A single arginine, set on a strand among aspartates and glutamates, stands out in the site considered here on the tail fiber assembly protein of Pseudomonas trivialis. Its strand leads into a largely nonpolar loop with accessible backbone. The binder is a helical minibinder of 66 residues.

Target sequence: MIIVFDVDGRYLALADGIDPSEYADSIGGKAVTMVGEPPTEMHEPLIDGTWHIPEEVIYANAAAIETRWRLEQMPAALETLTAIQLGEIDILGTEQQWKDYWLSLRKWIASNPDFPDANKRPVQPS

Starting binder: MTKEEARELFIELMEILSELYKRGVITAKEYQRIGVALMRYFDAKYGFRAYRVFNRIVERVREELR

The two are predicted to dock like this:
Amino acid sequence: MIIVFDVDGRYLALADGIDPSEYADSIGGKAVTMVGEPPTEMHEPLIDGTWHIPEEVIYANAAAIETRWRLEQMPAALETLTAIQLGEIDILGTEQQWKDYWLSLRKWIASNPDFPDANKRPVQPS
Amino acid sequence: MTKEEARELFIELMEILSELYKRGVITAKEYQRIGVALMRYFDAKYGFRAYRVFNRIVERVREELR
């Protein structure tokens, strides 16, 4: 598979029947024979002949996972908080700790600098 | 014009250009040259990464013509 890169190092898709080497020369770019095929549909070509996943795609995938986790955790935390308020006695953590946890889950969104790093998730009371 | 309005205009222009190419009104070389010129203009002026939109449209058109 031969990919054309322009002078700025951006890859360009070619219409059918365009010769990669001839076209690259015409624009001052470079035609590169790629190493293998793209490992996944998320991979894009690099000028060194290798494949990578763009940082924005990595972020979007991680953000989707963390958003799903957050939306699962918030109702569960609220149910636990309600149980404490109704007098359930075998729940680890204080009422205030569960309130603080729920509030931290609300802030687990893109404006949070730790989001979407799963290692930096709000920590459930214990 | 806003980046979003510029992106929509670029897509519309590329769709028109792609139709001319698919109907044989312009050659593959003309399609490539004009499409890249449009992409470079919009990318430089508005900065919405027009090259990614360009690549997706060109790849789709290739698939449609197979």

All structures here are computed, and each verdict rests on a predicted interface score, with no affinity ever measured.

The arginine is target Arg10, and the stretch after it runs from Tyr11 to Asp16. From the binder's second helix, Gln32 hydrogen bonds to the backbone of target Ala13 and Ala15, while Asp43 pairs with Arg10. From its third helix, Asn55 bonds to the backbone of target Tyr11 and Ala13, and Arg62 to that of Leu14. Binder Arg49 and Arg52 face the target's glutamates.

Each variant is built on the incumbent, the best design so far, and compared with it. Changes always refer to the binder and come in groups, so explanations are inferences.

## Variant 1: K3R/M39Q/N55P

This variant is predicted to destabilize the complex. Proline at binder position 55 still touches target Ala13 but cannot make asparagine's backbone hydrogen bonds, and it may strain the third helix. The pose shifts, and a new bond from binder Gln39 to the backbone of target Tyr11 apparently fails to compensate. Position 3 has no steady contact before or after.

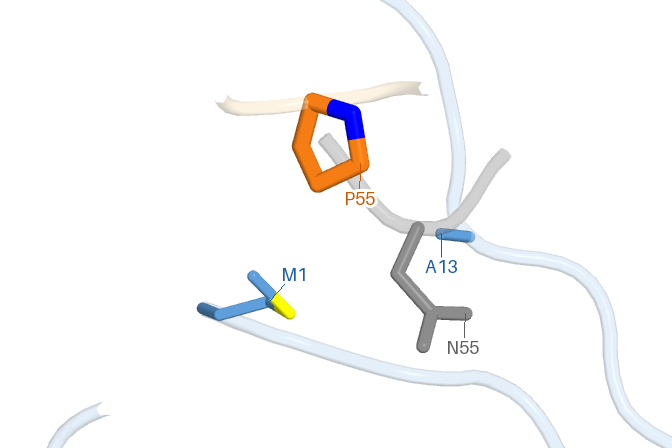
N55P near target Met1 and Ala13, with the old binder laid onto the new pose, the old side chain gray, the new one orange and target residues blue. Dashes in these pictures mark polar contacts in a single prediction; some don't hold up in repeat predictions, and the text doesn't count them.

## Variant 2: R40P/R49Y/N55W

Predicted affinity is far lower. The model cannot place the binder reliably, so only the old contacts can guide us. Tryptophan may be too large for binder Asn55's place against target Tyr11, Leu12 and Ala13. Tyrosine cannot keep binder Arg49's salt bridge to target Glu56, and Pro40 could disrupt the second helix.

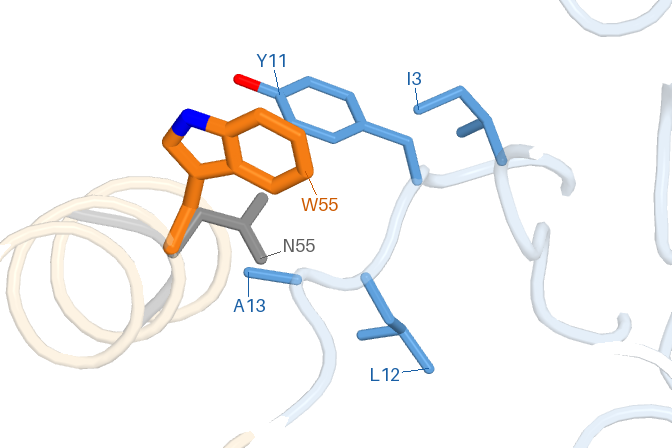
N55W laid onto the earlier design's pose, beside target Ile3, Tyr11, Leu12 and Ala13.

## Variant 3: Y51M/R52P/R62I

The modelled interface deteriorates. Binder Met51 rests against target Arg10 and now Tyr11, but Pro52 gives up salt bridges to target Glu44 and Glu56. Binder Ile62 keeps only the contact with target Ala15, losing the bond to Leu14's backbone and the pairing with Asp16. These polar losses, plus a proline in a helix, plausibly explain the decline.

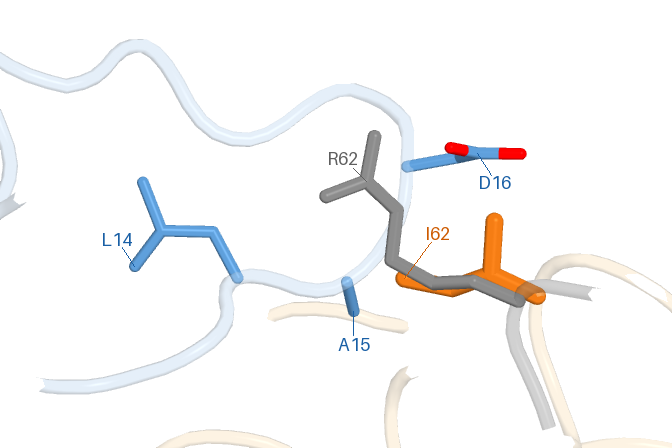
R62I beside target Leu14, Ala15 and Asp16.

## Variant 4: Y21M/Y31F/R62E

The variant is inferior by the score. Binder Glu62 puts a negative charge near target Asp16, turning attraction into likely repulsion. Binder Phe31 covers target Ala15 as tyrosine did, but Met21 only grazes it, and binder Ala28 and Lys29 leave target Ile18.

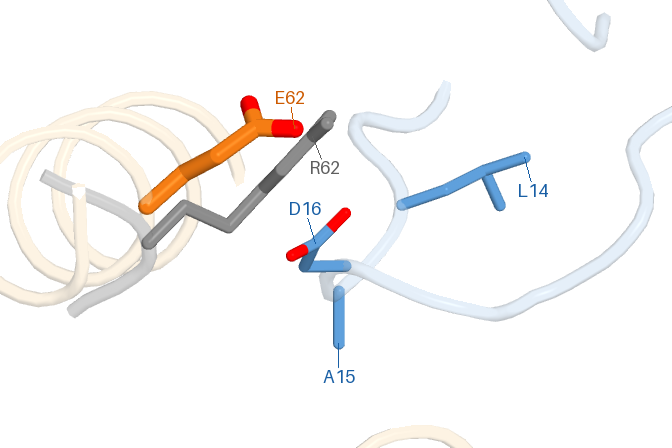
R62E beside target Leu14, Ala15 and Asp16.

## Variant 5: Q32L/N55S/E59N

Predicted affinity decreases sharply, and no trustworthy pose emerges. Leucine lacks the amide with which binder Gln32 held the target backbone. Serine shortens binder position 55, and Asn59 replaces a glutamate that lay against target Ala13. All three original residues touched that alanine, so the blame is hard to divide.

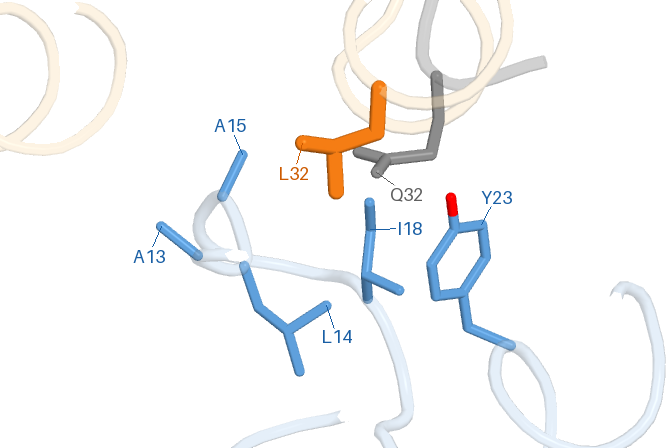
Q32L with target Ala13, Leu14, Ala15, Ile18 and Tyr23.

## Variant 6: Q32W/R49K/R62F

These changes are predicted to destabilize the complex severely. The binder's position becomes uncertain. Lys49 conserves charge, but aromatic rings at binder positions 32 and 62 are poor substitutes for flexible polar side chains, and probably forfeit the backbone bonds along target Ala13 to Ala15.

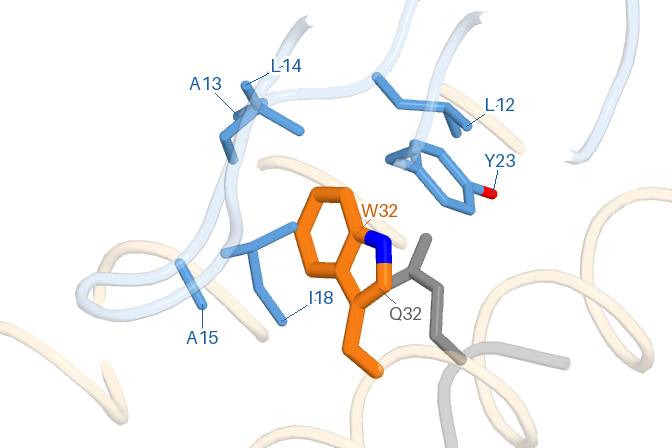
Q32W amid target Leu12 to Ala15, Ile18 and Tyr23.

## Variant 7: R40F/Y51F/R52L

Predicted affinity is essentially unchanged, and the incumbent stays. Binder Leu52 loses the salt bridges to target Glu44 and Glu56. Meanwhile Phe40, replacing an arginine that hardly reached the target, lies against target Asp6 and Arg10, and Phe51 adds contact with Tyr11. New packing may offset the losses, or the salt bridges may contribute little, as is common for exposed pairs.

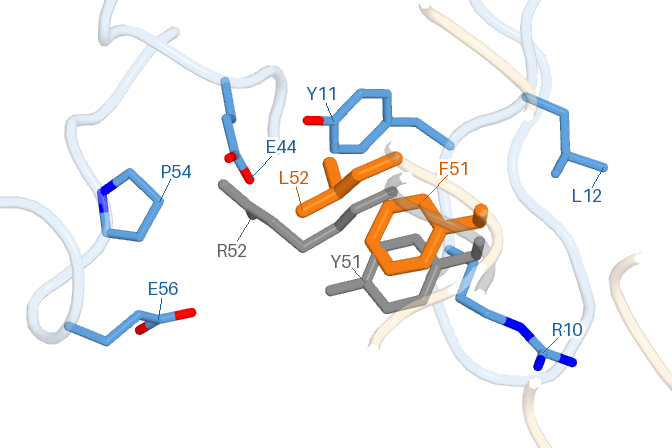
Y51F and R52L near target Arg10, Tyr11, Glu44 and Glu56.

## Variant 8: A28E/V36R/F54Y

Here the modelled interface deteriorates badly, leaving no dependable pose. Binder Ala28 sat against target Ile18, and Val36 lay just within reach of Tyr23. Long, charged replacements may fit poorly in these nonpolar surroundings. Tyr54 also adds a hydroxyl to the ring that rested on target Leu12.

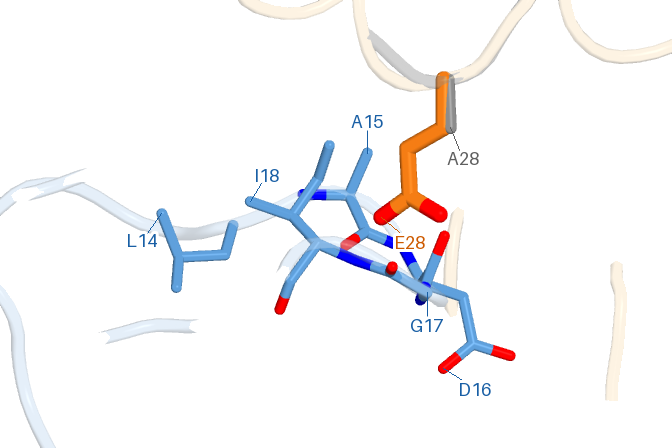
A28E laid onto the earlier design's pose, beside target Leu14 to Ile18.

## Variant 9: A28F/V36T/R40V

By the score, this variant is far inferior. Its placement is again unresolved. Binder positions 36 and 40 made only marginal contacts, so suspicion falls on Phe28, which may crowd target Ile18. Limited room there would fit the glutamate result too, although position 36 changes in both variants.

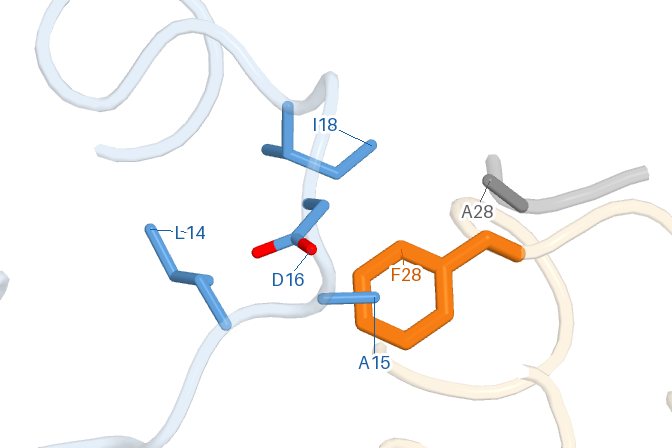
A28F beside target Leu14, Ala15, Asp16 and Ile18.

## Variant 10: Q32I/V36Y/N55L

A large drop in predicted affinity follows. No convincing complex is modelled. Isoleucine and leucine cannot supply the side-chain hydrogen bonds that binder Gln32 and Asn55 gave the target backbone, and burying backbone groups without partners is generally costly. Tyr36 adds bulk near target Tyr23.

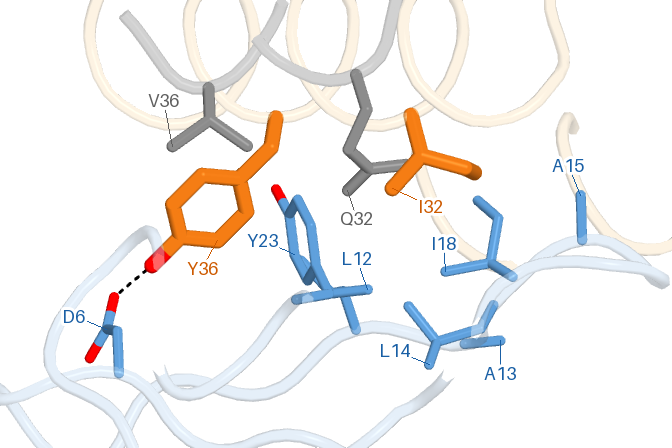
Q32I and V36Y with target Leu12 to Ala15, Ile18 and Tyr23.

## Variant 11: M39Q/R40K/R52K

The modelled interface holds about level, so the incumbent remains. Binder positions 39 and 40 still only brush target Leu12 and Asp6. Binder Lys52 keeps the salt bridge to target Glu56 and drops the one to Glu44, suggesting that this pairing is dispensable here.

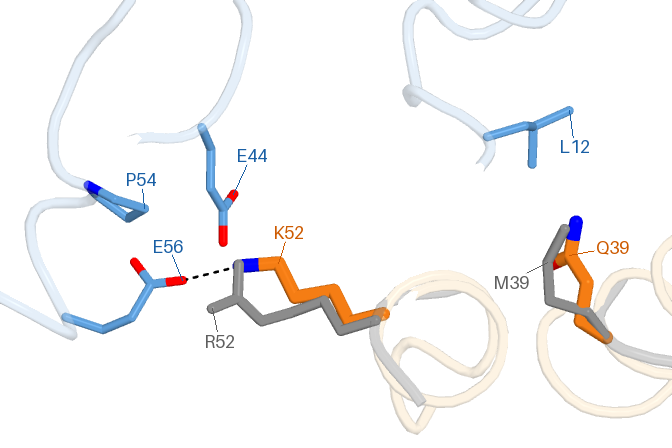
R52K and M39Q near target Leu12, Glu44, Pro54 and Glu56.

## Variant 12: N55W/V58F/R62F

Predicted affinity is much lower, and the binder finds no settled position. Large rings now occupy successive turns of its third helix, which lay close against target Tyr11 to Asp16. They probably cannot fit there, and they displace the backbone-bonding groups of binder Asn55 and Arg62.

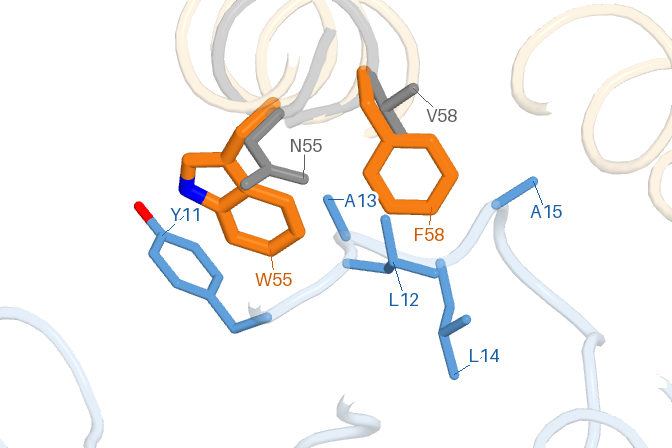
N55W and V58F laid onto the earlier design's pose, along target Tyr11 to Ala15.

## Variant 13: Q32L/F54Y/N55G

The changes are predicted to destabilize the complex greatly. Binder Leu32 retains glutamine's packing against target Leu14, Ile18 and Tyr23 but lacks its backbone bonds. Binder Gly55 loses its bonds as well, and Arg62 releases the backbone of target Leu14. Binder Tyr54 gains a bond to target Ala13, apparently too little to compensate. Packing alone seems insufficient along this loop.

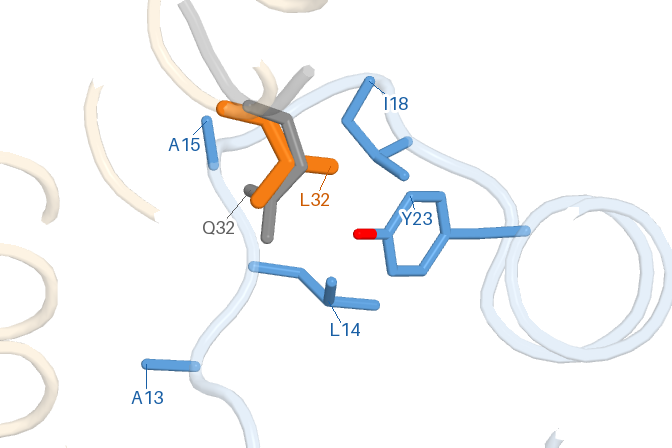
Q32L against target Ala13, Leu14, Ala15, Ile18 and Tyr23.

## Variant 14: M39Q/R49G/Y51F

This variant roughly ties the incumbent by the score and is not kept. Binder Gly49 abandons the salt bridge to target Glu56, while Arg40 finds one with target Asp8, perhaps a fair exchange. Binder Phe51 lies on target Arg10 as tyrosine did, and Gln39 stays marginal.

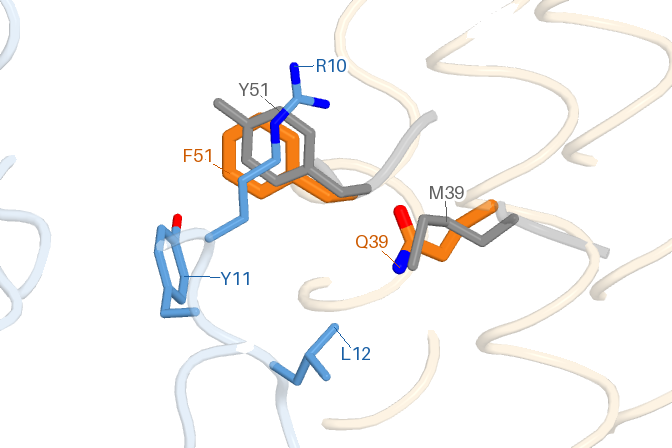
Y51F and M39Q beside target Arg10, Tyr11 and Leu12.

## Variant 15: Y51Q/N55S/E63R

Predicted affinity increases, and all three changes pass into a new incumbent. Binder Gln51 keeps its packing against target Arg10 and adds a bond to the backbone of Tyr11, a role Asn55 used to fill. The smaller binder Ser55 still bonds to the backbone of target Ala13, while Arg63 makes no steady contact. Binder Tyr21 gains a bond to the backbone of target Asp16, although salt bridges from Arg52 to target Glu56 and from Arg62 to Asp16 lapse.

N55S also appeared in variant 5. It may fare differently here because Gln32 is intact and Gln51 shares the backbone bonding.

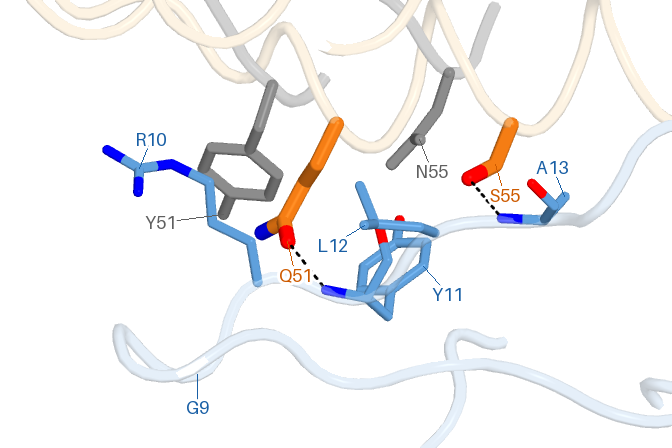
N55S and Y51Q along target Gly9 to Ala13.

## Variant 16: R40K/R49Q/R52Q

Against the new incumbent, predicted affinity is lower. In that incumbent, binder Arg40 pairs with target Asp6 and Asp8, Arg49 with Glu44 and Glu56, and Arg52 with Glu44. Lys40 and Gln49 make no steady contact, and Gln52 offers only a hydrogen bond to target Glu56. Each arginine was replaced earlier without net cost, so losing these salt bridges together may be the problem.

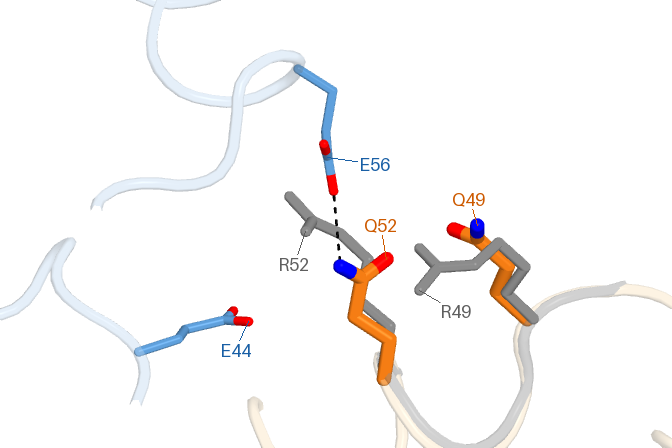
R52Q and R49Q near target Glu44 and Glu56, with the old binder laid onto the new pose.

## Variant 17: Y21W/Q32A/E59D

The result is inferior by the score. The binder adopts a different pose, with Trp21 on target Leu86, Ala32 against Glu79, Thr82 and Ala83, and Asp59 out of steady contact. Losing the backbone bonds of binder Gln32 and Tyr21 plausibly weakens its hold on the original site.

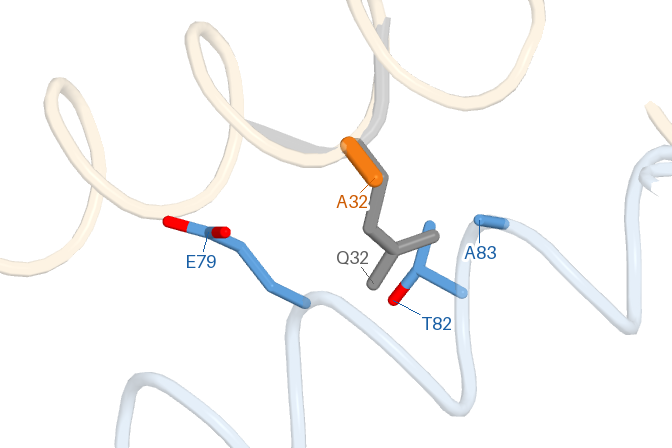
Q32A near target Glu79, Thr82 and Ala83, with the old binder laid onto the new pose.

## Variant 18: K29Y/F54Y/R56N

The modelled interface deteriorates with this set. Binder Tyr29 stays on target Ile18 but trades a salt bridge with Glu22 for a hydrogen bond, and Asn56 loses arginine's hold on target Glu41. Binder Tyr54 moves from target Leu12 to the backbone of Ala13, while Gln51 and Ser55 lose their bonds to Tyr11 and Ala13. The added hydroxyl may compete with the existing network.

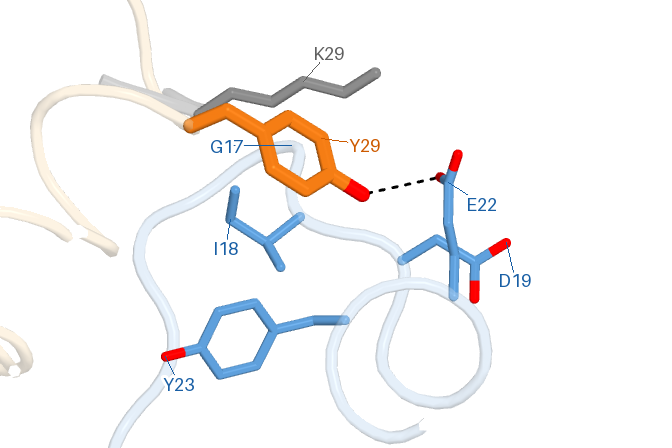
K29Y near target Ile18, Asp19, Glu22 and Tyr23.

## Variant 19: D43E/R49D/E59M

This variant is predicted to stabilize the complex and becomes the incumbent. Binder Glu43 keeps the salt bridge to target Arg10, and Asp49 now pairs with that arginine too, giving up the glutamates Arg49 faced. Binder Met59 reaches target Met1 and Trp51, a nonpolar patch that should suit it better than glutamate. Binder Gln51 gains bonds to target Asp6 and the backbone of Arg10. Both charge pairing and packing may contribute.

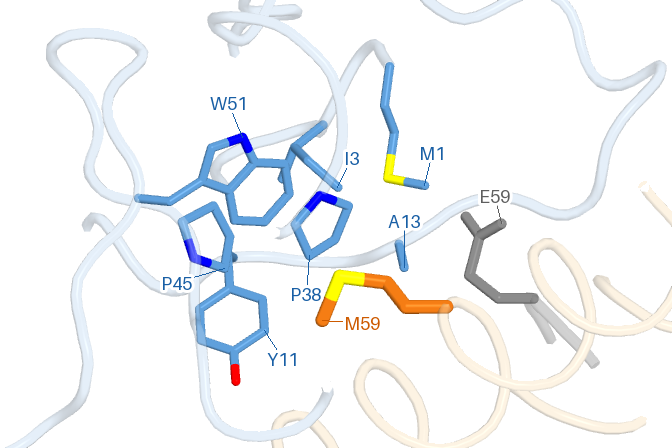
E59M among target Met1, Ile3, Tyr11, Pro45 and Trp51.

## What the target asks of a binder

The best design overall is variant 19, which carries D43E/R49D/Y51Q/N55S/E59M/E63R. It is far superior to the start by the score, and its interface is predicted with confidence.

Final binder: MTKEEARELFIELMEILSELYKRGVITAKEYQRIGVALMRYFEAKYGFDAQRVFSRIVMRVRRELR

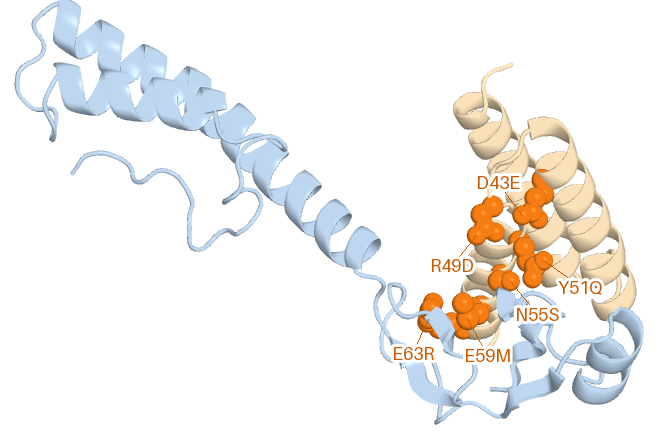
The whole final complex, with the target pale blue, the binder pale orange and side chains that differ from the start as orange spheres.

Above all, the predictions favor polar side chains that hydrogen bond to the target backbone from Arg10 to Asp16. On the binder these are Gln32, Gln51, Ser55 and Arg62, supported by Tyr21. Every variant that replaces Gln32 or Arg62 is inferior, although neither is changed alone.

Around that core, they favor nonpolar contact from binder Tyr31 on target Ala15, Met39 and Phe54 on Leu12, Val58 on Ala13 and Leu14, and Met59 on Met1 and Trp51. Charges in the best design match their local partners: acids at binder positions 43 and 49 face target Arg10, while arginines at 52, 56 and 62 face target Glu44, Glu56 and Asp16. Individual salt bridges at the rim appear exchangeable.

The predictions disfavor variants with prolines in the contacting helices, bulky residues at binder positions 28, 55 and 58, tyrosine at 54, or an acid beside target Asp16. Most of all, they argue against trading the binder's backbone-bonding side chains at 32, 55 and 62 for purely hydrophobic ones.